# Side-chain replacements in a minibinder against a Micrococcales Nudix hydrolase domain-containing protein

The target was a Nudix hydrolase domain-containing protein from Micrococcales.

Target sequence: MLNATLPRKRLIAQGLVRDDQGRVLLCELTYKTDWDLPGGVVDPHESPRQTIQREVREELGVDLRVGDLLTVNWLPPYRQWDDALLLVHDLGTHPDLAERASLQRSELRAVHWVRPEDVDQHVAPYVARHLRSVLADGPGELEDGLPV

Starting binder sequence: SNLDVEVETFKGEDGETVVMRMPRENIREVVRRLFRKMFIPPEEIEAALAEVDRVLSEHPEEIALLILHVGDNVFQLLLTEDGRAYLIPAVEQ

In silico complex, binder last:
């Protein structure tokens, strides 16, 4: 009863993987043109860290330690979806991940190591904004990918 | 798990056709996960899964074709007699 009357907001959790050259791992998706970080919607009774670990296992076939929170990014309403909070956690440096990953082919066409200066060529603008913010300035709080 | 999904891309004059092949028993979960990633509303996902369940129940060992309309997206689901399922998304965006 009490939980059903409280306001709700969607939570999305993603992970940032880097290689030894500081490139970021991006997923090329089957269902949209823009690439994105691995991750997904946080399920009921699941923490954002647990979501990232589950999604990385499902998408990439690996278990990675989920590190520190890098961004909290408020996403405004879009089409039929209400606003959301997007959390990005650090997954550390794993230079061999693209080679050893076992991709969930229904969702991922491929994974790519992308240089920080090239991310805006492949991702939605708000993704480019928060990735550049994290990579250049470190952790932060964002709205629509912009610093608050 | 990858749900034993294999992907093949066919190039034609008008673009690429993507075919996802999997065991019949995995098609429901593949559809569920994919549609969640596409942010399709939960009620539309549930309706699509009900149609998948119906086709699987009605055609347990037969060839069957189901066309799923979800928002602006179209998917073809083909069930074959060898116990496999094929999911073919429309090329969009």
């Amino acid at each position: 009863m009490l939980n059903a009357t409280l306001p709700r907001k969607r939570l999305i959790a993603q992970g940032l993987v880097r290689d030894d050259q500081g490139r970021v791992l991006l997923c090329e998706l089957t269902y949209k043109t823009d690439w994105d970080l691995p991750g997904g919607v946080v399920d009921p009774h699941e923490s954002p860290r647990q979501t990232i670990q589950r999604e990385v296992r499902e998408e990439l076939g690996v278990d990675l330690r989920v590190g520190d929170l890098l961004t909290v990014n408020w996403l405004p309403p879009y089409r039929q979806w209400d606003d959301a909070l997007l959390l990005v956690h650090d997954l550390g440096t794993h230079p061999d991940l693209a080679e050893r990953a076992s991709l969930q082919r229904s969702e991922l066409r491929a994974v790519h190591w992308v240089r920080p200066e090239d991310v805006d060529q492949h991702v939605a603008p708000y993704v480019a904004r928060h990735l550049r913010s994290v990579l250049a300035d470190g952790p932060g709080e964002l709205e629509d990918g912009l610093p608050v | 798990s990858n749900l034993d999904v294999e992907v093949e891309t066919f190039k034609g004059e008008d673009g690429e056709t993507v075919v996802m092949r999997m065991p019949r028993e995995n098609i429901r979960e593949v559809v569920r996960r994919l549609f969640r990633k596409m942010f399709i509303p939960p009620e539309e996902i549930e309706a699509a899964l009900a149609e998948v369940d119906r086709v699987l129940s009605e055609h347990p060992e037969e060839i069957a074709l189901l066309i799923l309309h979800v928002g602006d997206n179209v998917f073809q689901l083909l069930l074959t007699e060898d116990g496999r399922a094929y999911l073919i998304p429309a090329v969009e965006q």

All structures and outcomes described here were predicted by computation, and none was measured in an experiment.

## Round 1: E61G

Replacing binder E61 with glycine left predicted affinity about the same. Neither residue made steady contact with the target from this loop position, which probably explains the indifference. Binder R36 gained a hydrogen bond to the backbone of target V41, without evident benefit, and the starting design was kept.

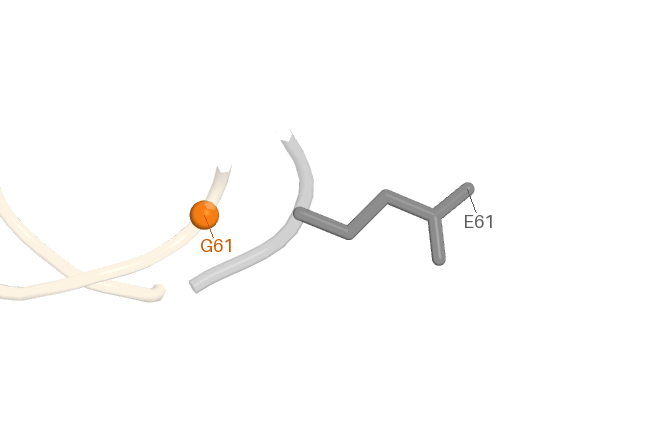
Binder replacement E61G, with the old side chain gray and the new one orange; target residues, blue in close-ups, are too distant to be drawn here. Dashes in these pictures mark polar contacts in a single prediction; a bond that most other predictions lack is treated as absent in the text.

## Round 2: M20K and I40E

With M20K and I40E together, predicted affinity fell. Binder M20, on the second strand, had rested against target S106, while binder loop residue I40 had grazed target W81. The variant could not be placed reliably on the target. Charges may have been unwelcome at these formerly nonpolar positions, but their effects could not be separated, and both were dropped.

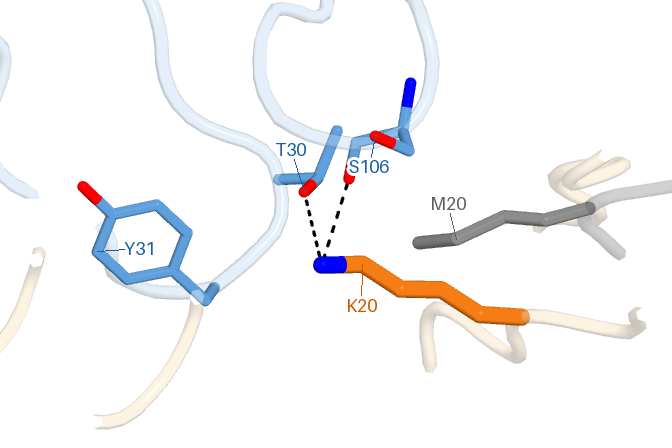
M20K with target T30, Y31 and S106.

## Round 3: M20I

M20I alone raised predicted affinity sharply. Isoleucine lay against target S106 as methionine had, but the binder shifted. Binder R33 gained a salt bridge to target E58, and binder L34 met target E107. In exchange, binder N2 lost its hold on target Q104, binder K37 lost its salt bridge to target E55, and binder E29 approached the similarly charged target E58.

The stiffer, branched side chain may have favored a better overall seating. This became the best design so far.

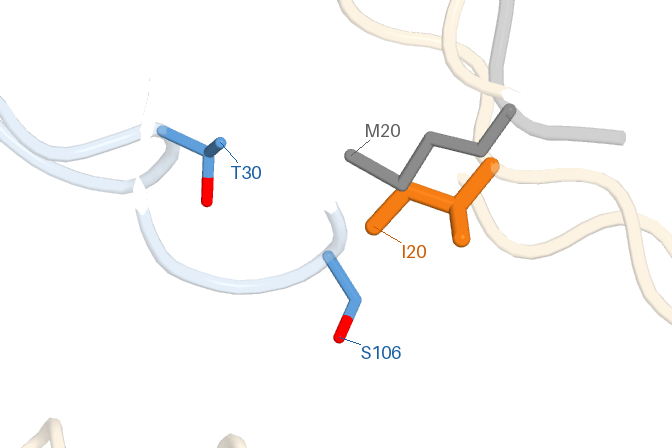
M20I beside target T30 and S106.

## Round 4: F39R and P42G

Predicted affinity fell steeply when F39R was combined with P42G. Binder loop residue F39 had packed against target I12 and G40, its backbone hydrogen bonding to target R10. Binder P42, in the second helix, had covered target V41 and P44.

No dependable binding arrangement emerged. Arginine may have suited the nonpolar patch poorly, and glycine may have removed both packing and rigidity. Neither was retained.

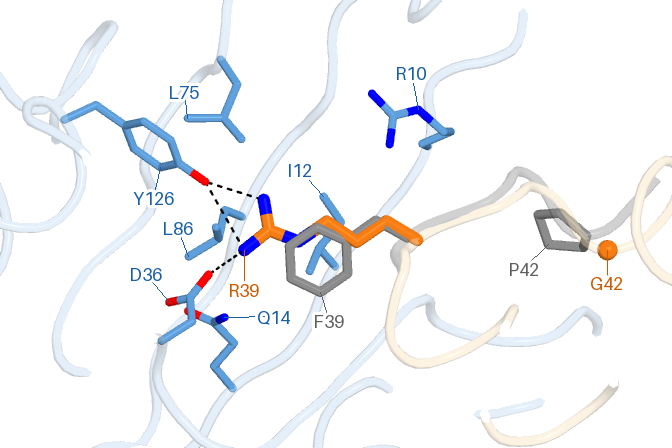
F39R and P42G with target R10, I12, Q14, D36, L75, L86 and Y126.

## Round 5: E16W and R36Q

Pairing E16W with R36Q caused a large fall in predicted affinity. Binder E16, on the second strand, had formed a salt bridge with target R109. Binder R36, in the first helix, had bridged to target D43 and E58 while lying against target V41 and R54.

Both replacements removed a charge that complemented the target, which may be why the modelled complex became uncertain. The pair was discarded.

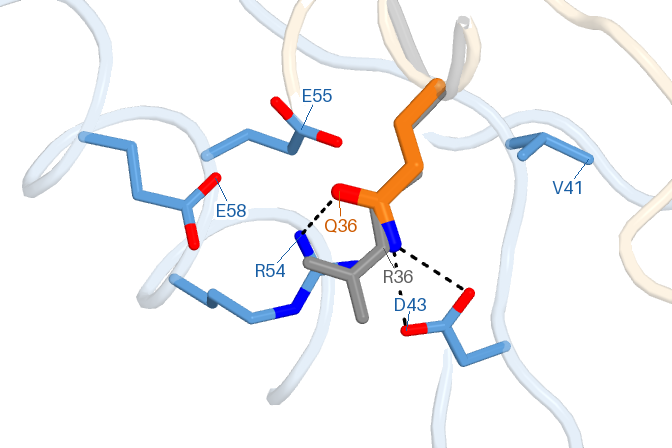
R36Q among target V41, D43, R54, E55 and E58.

## Round 6: N2Q and I40M

Predicted affinity rose with N2Q and I40M. Near the binder's N terminus, N2 had only brushed target Q104, whereas the longer Q2 hydrogen bonded to the backbone of target E58, S102 and Q104. Binder L3 added a backbone hydrogen bond to that same Q104.

Binder M40 touched target V41 and W81 only lightly, where I40 had by now been packed against W81, but binder V70 gained contact with that ring. The new hydrogen bonds offered a possible explanation, though neither replacement was tested alone here. Both were carried forward.

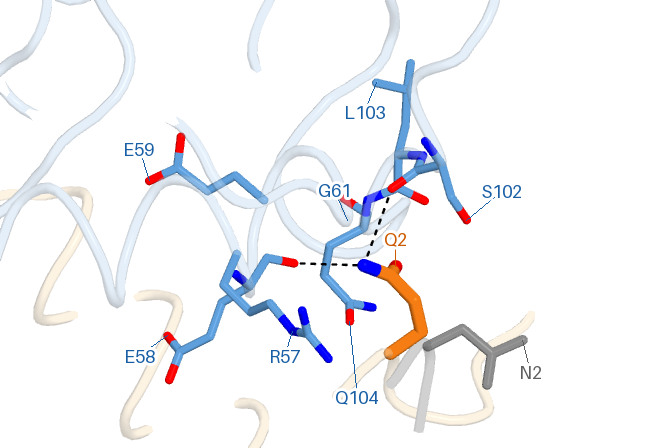
N2Q with nearby target residues, including E58, S102 and Q104.

## Round 7: R36W and F39T

R36W with F39T sent predicted affinity far down, and the prediction gave no trustworthy placement. Tryptophan could not reproduce the salt bridge from binder R36 to target D43, and threonine offered much less surface than binder F39 for target I12 and G40. Either loss could have mattered, in line with rounds 4 and 5. The best design so far stood.

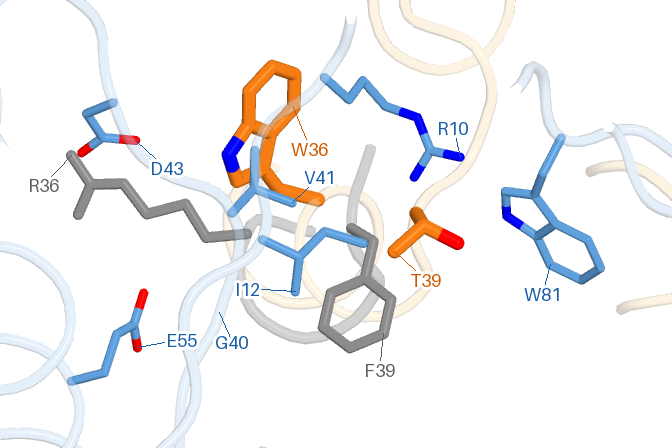
R36W and F39T with target R10, I12, G40, V41, D43, E55 and W81.

## Round 8: D72E

Predicted affinity held roughly steady with D72E. Binder loop residue D72 had made a salt bridge to target R79 and a hydrogen bond to target Q80, while the longer glutamate merely skimmed both. Those precise contacts therefore seemed dispensable, at least with the charge preserved. Aspartate stayed.

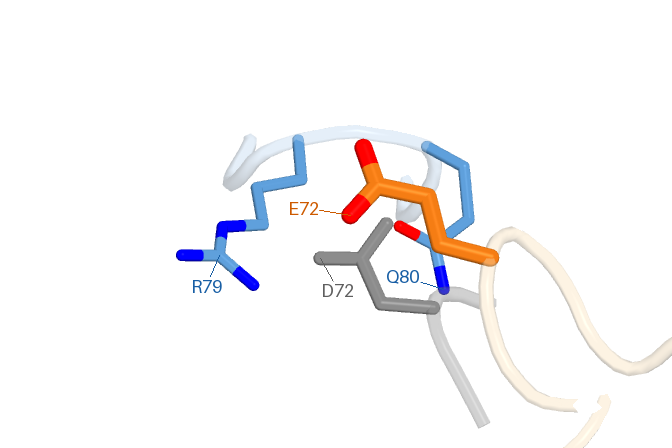
D72E near target R79 and Q80.

## Round 9: D72N

D72N lowered predicted affinity and was set aside. Asparagine, similar to aspartate in size but neutral, lost the bridge to target R79 and scarcely reached target Q80. Since glutamate had also loosened these contacts without a penalty, negative charge near R79 probably mattered more than exact geometry.

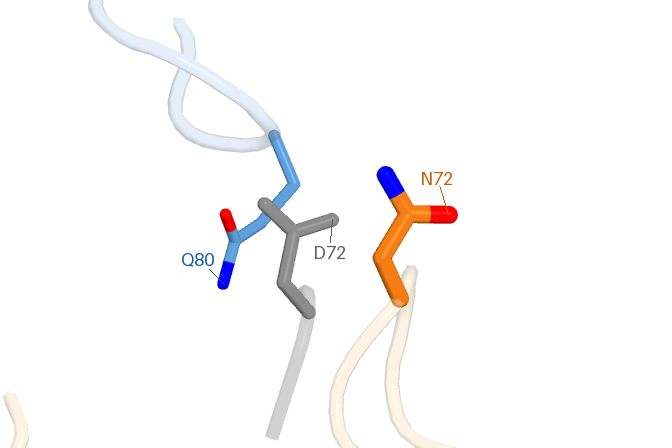
D72N near target Q80, with the old binder laid onto the new pose.

## Round 10: P89F

P89F produced a large rise in predicted affinity. Proline, on the binder's fifth strand, had hardly reached target T30, but phenylalanine packed against target Y31, a ring also contacted by the binder's first helix. Binder K37, M40 and D72 gained packing against target E107, W81 and Q80, respectively, although binder V70 left W81.

The new ring plausibly enclosed target Y31 more fully, and removing proline may also have suited the strand. This variant became the best design so far.

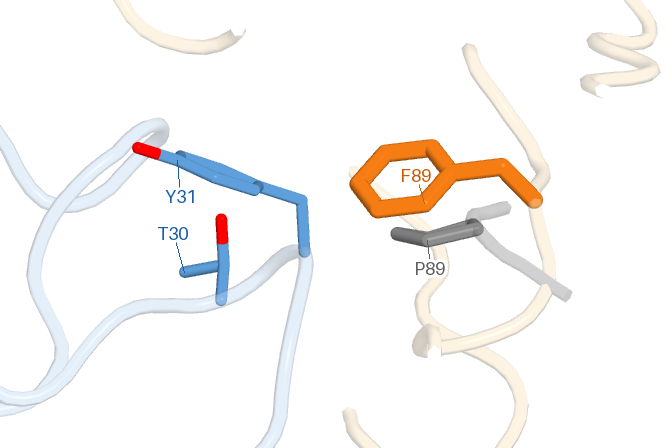
P89F with target T30 and Y31.

## Round 11: K37F

Predicted affinity fell with K37F. From the binder's first helix, lysine had formed a salt bridge to target E59 and hydrogen bonds to the backbone of target L37 and G39. Phenylalanine nestled against target L29, Y31, E59, E107 and L108 but could supply none of those polar bonds. The pocket apparently preferred a charged donor to broader nonpolar packing, and lysine remained.

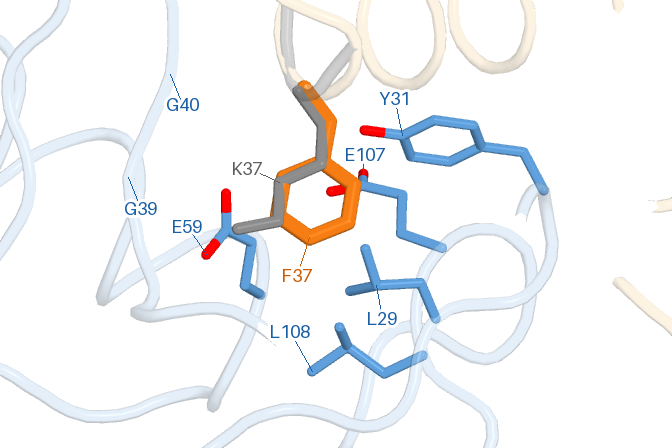
K37F among target L29, Y31, G39, G40, E59, E107 and L108.

## Round 12: T9S and M40K

Together, T9S and M40K cut predicted affinity sharply. On the binder's first strand, serine just grazed target R109, as threonine had. Binder K40 gave up methionine's packing against target W81, and binder R36 lost its packing against target V41 and R54 and its bridge to target E58.

These changes made lysine the likelier culprit, though it was not isolated. Both replacements were rejected.

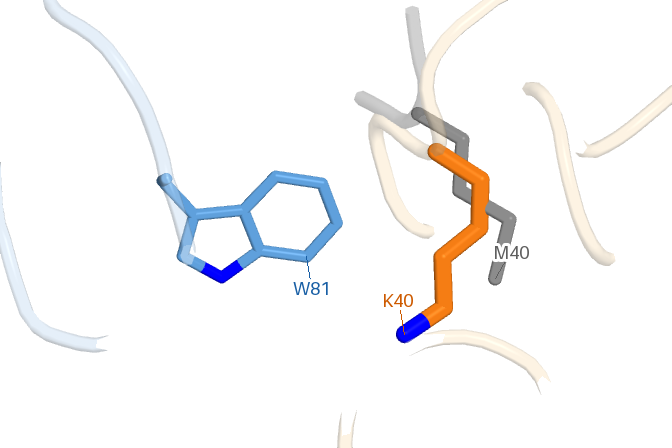
M40K beside target W81.

## Round 13: Q2N

The reversion Q2N made no appreciable difference to predicted affinity. Asparagine lost glutamine's hydrogen bonds to the target backbone, while binder S1 took over from L3 in bonding to target Q104.

Glutamine thus looked unnecessary in this background, perhaps because the terminus could rearrange. That weakened the hydrogen-bond explanation for round 6 without proving I40M responsible. Binder Q2 was kept.

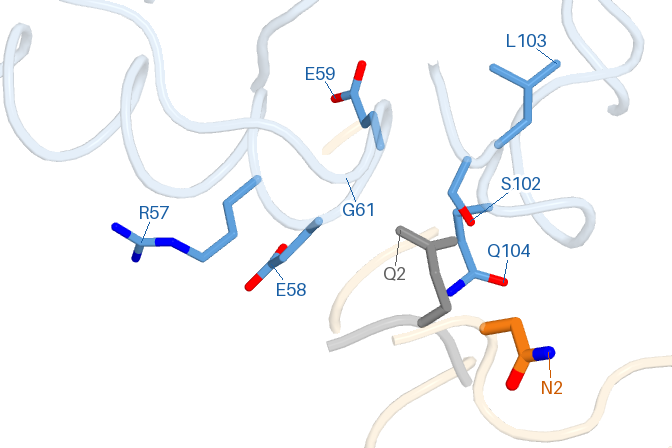
Q2N with surrounding target residues, including R57, E58, S102 and Q104.

## Round 14: L3F

A steep fall in predicted affinity followed L3F. Binder L3, in the N-terminal loop, had hydrogen bonded through its backbone to target Q104, whereas phenylalanine leaned against that residue instead. Binder S1 and Q2 lost hydrogen bonds to the backbone of target R57 and Q104, respectively.

The ring may have displaced the terminus. However, new contacts also appeared, including a salt bridge from binder R33 to target E107, so the size of the fall was not well explained. Leucine stayed.

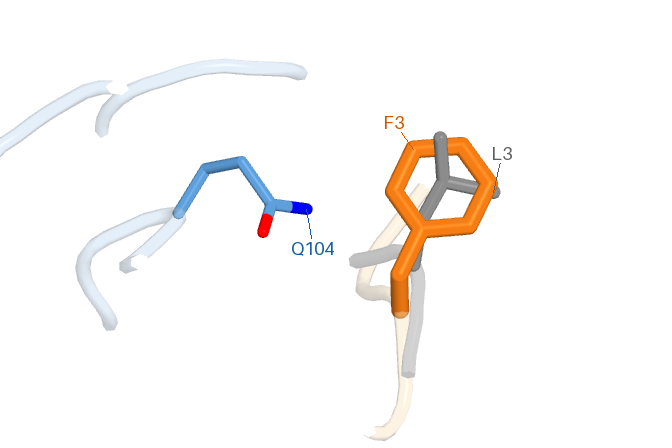
L3F next to target Q104.

## Round 15: E16Y and L34Q

E16Y plus L34Q reduced predicted affinity. Tyrosine traded binder E16's salt bridge with target R109 for glancing contacts with target K32, T33 and R109. In the binder's first helix, glutamine exchanged L34's packing against target Y31 and E107 for a hydrogen bond to the backbone of target S106.

Binder V18 and I67 gained packing around target T30, apparently too little to compensate. The cost could not be assigned to one replacement, and neither was kept.

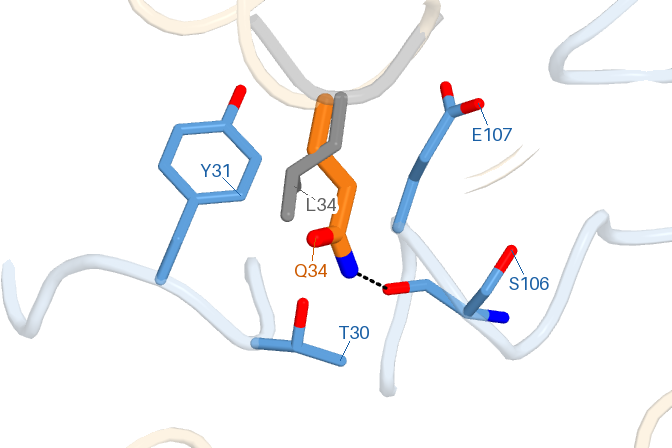
L34Q with target T30, Y31, S106 and E107.

## Round 16: L3I and M40F

With L3I and M40F, predicted affinity fell. Binder I3 preserved the backbone hydrogen bond to target Q104, and binder F40 still lay against target W81. Binder S1 and Q2 lost contacts with target R57 and Q104, while binder F39 gained contacts with target V41 and W81. These mixed changes gave no clear cause, and the pair was dropped.

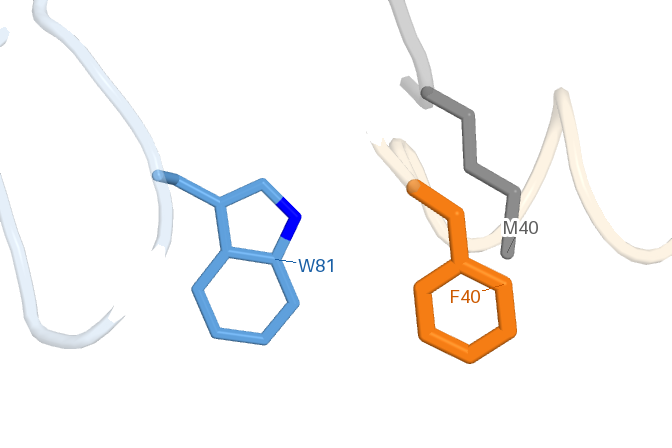
M40F beside target W81.

## The final design and what the predictions favored

The overall best came from round 10 and carried N2Q, M20I, I40M and P89F. Its predicted affinity was far above that of the starting design, and its interface was modelled with confidence.

Final binder sequence: SQLDVEVETFKGEDGETVVIRMPRENIREVVRRLFRKMFMPPEEIEAALAEVDRVLSEHPEEIALLILHVGDNVFQLLLTEDGRAYLIFAVEQ

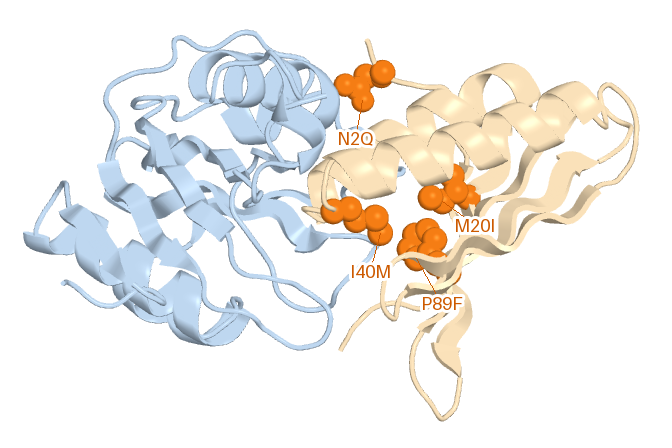
The whole final complex, with the target pale blue, the binder pale orange and side chains that differ from the start as orange spheres.

The predictions most clearly favored nonpolar packing at two binder positions: isoleucine at 20 against target S106, and phenylalanine at 89 against target Y31. Binder L34 and M38 also surrounded Y31. Paired replacements gave less direct support for keeping that leucine, binder F39 against target I12 and G40, binder M40 against target W81, and binder P42 against target V41 and P44.

Around this packing, the predictions favored complementary charge: binder K37 for target E59 and the nearby backbone, and an acidic residue at binder position 72 near target R79. Binder R36 facing target D43 and E58, and binder E16 facing target R109, also appeared worth keeping, although neither was changed alone.

The changes to avoid, by these predictions, were neutralizing those charges, making the nonpolar contact positions polar or charged, and putting phenylalanine at binder position 3. Position 2 tolerated either amide side chain, and position 61, away from the interface, tolerated glycine.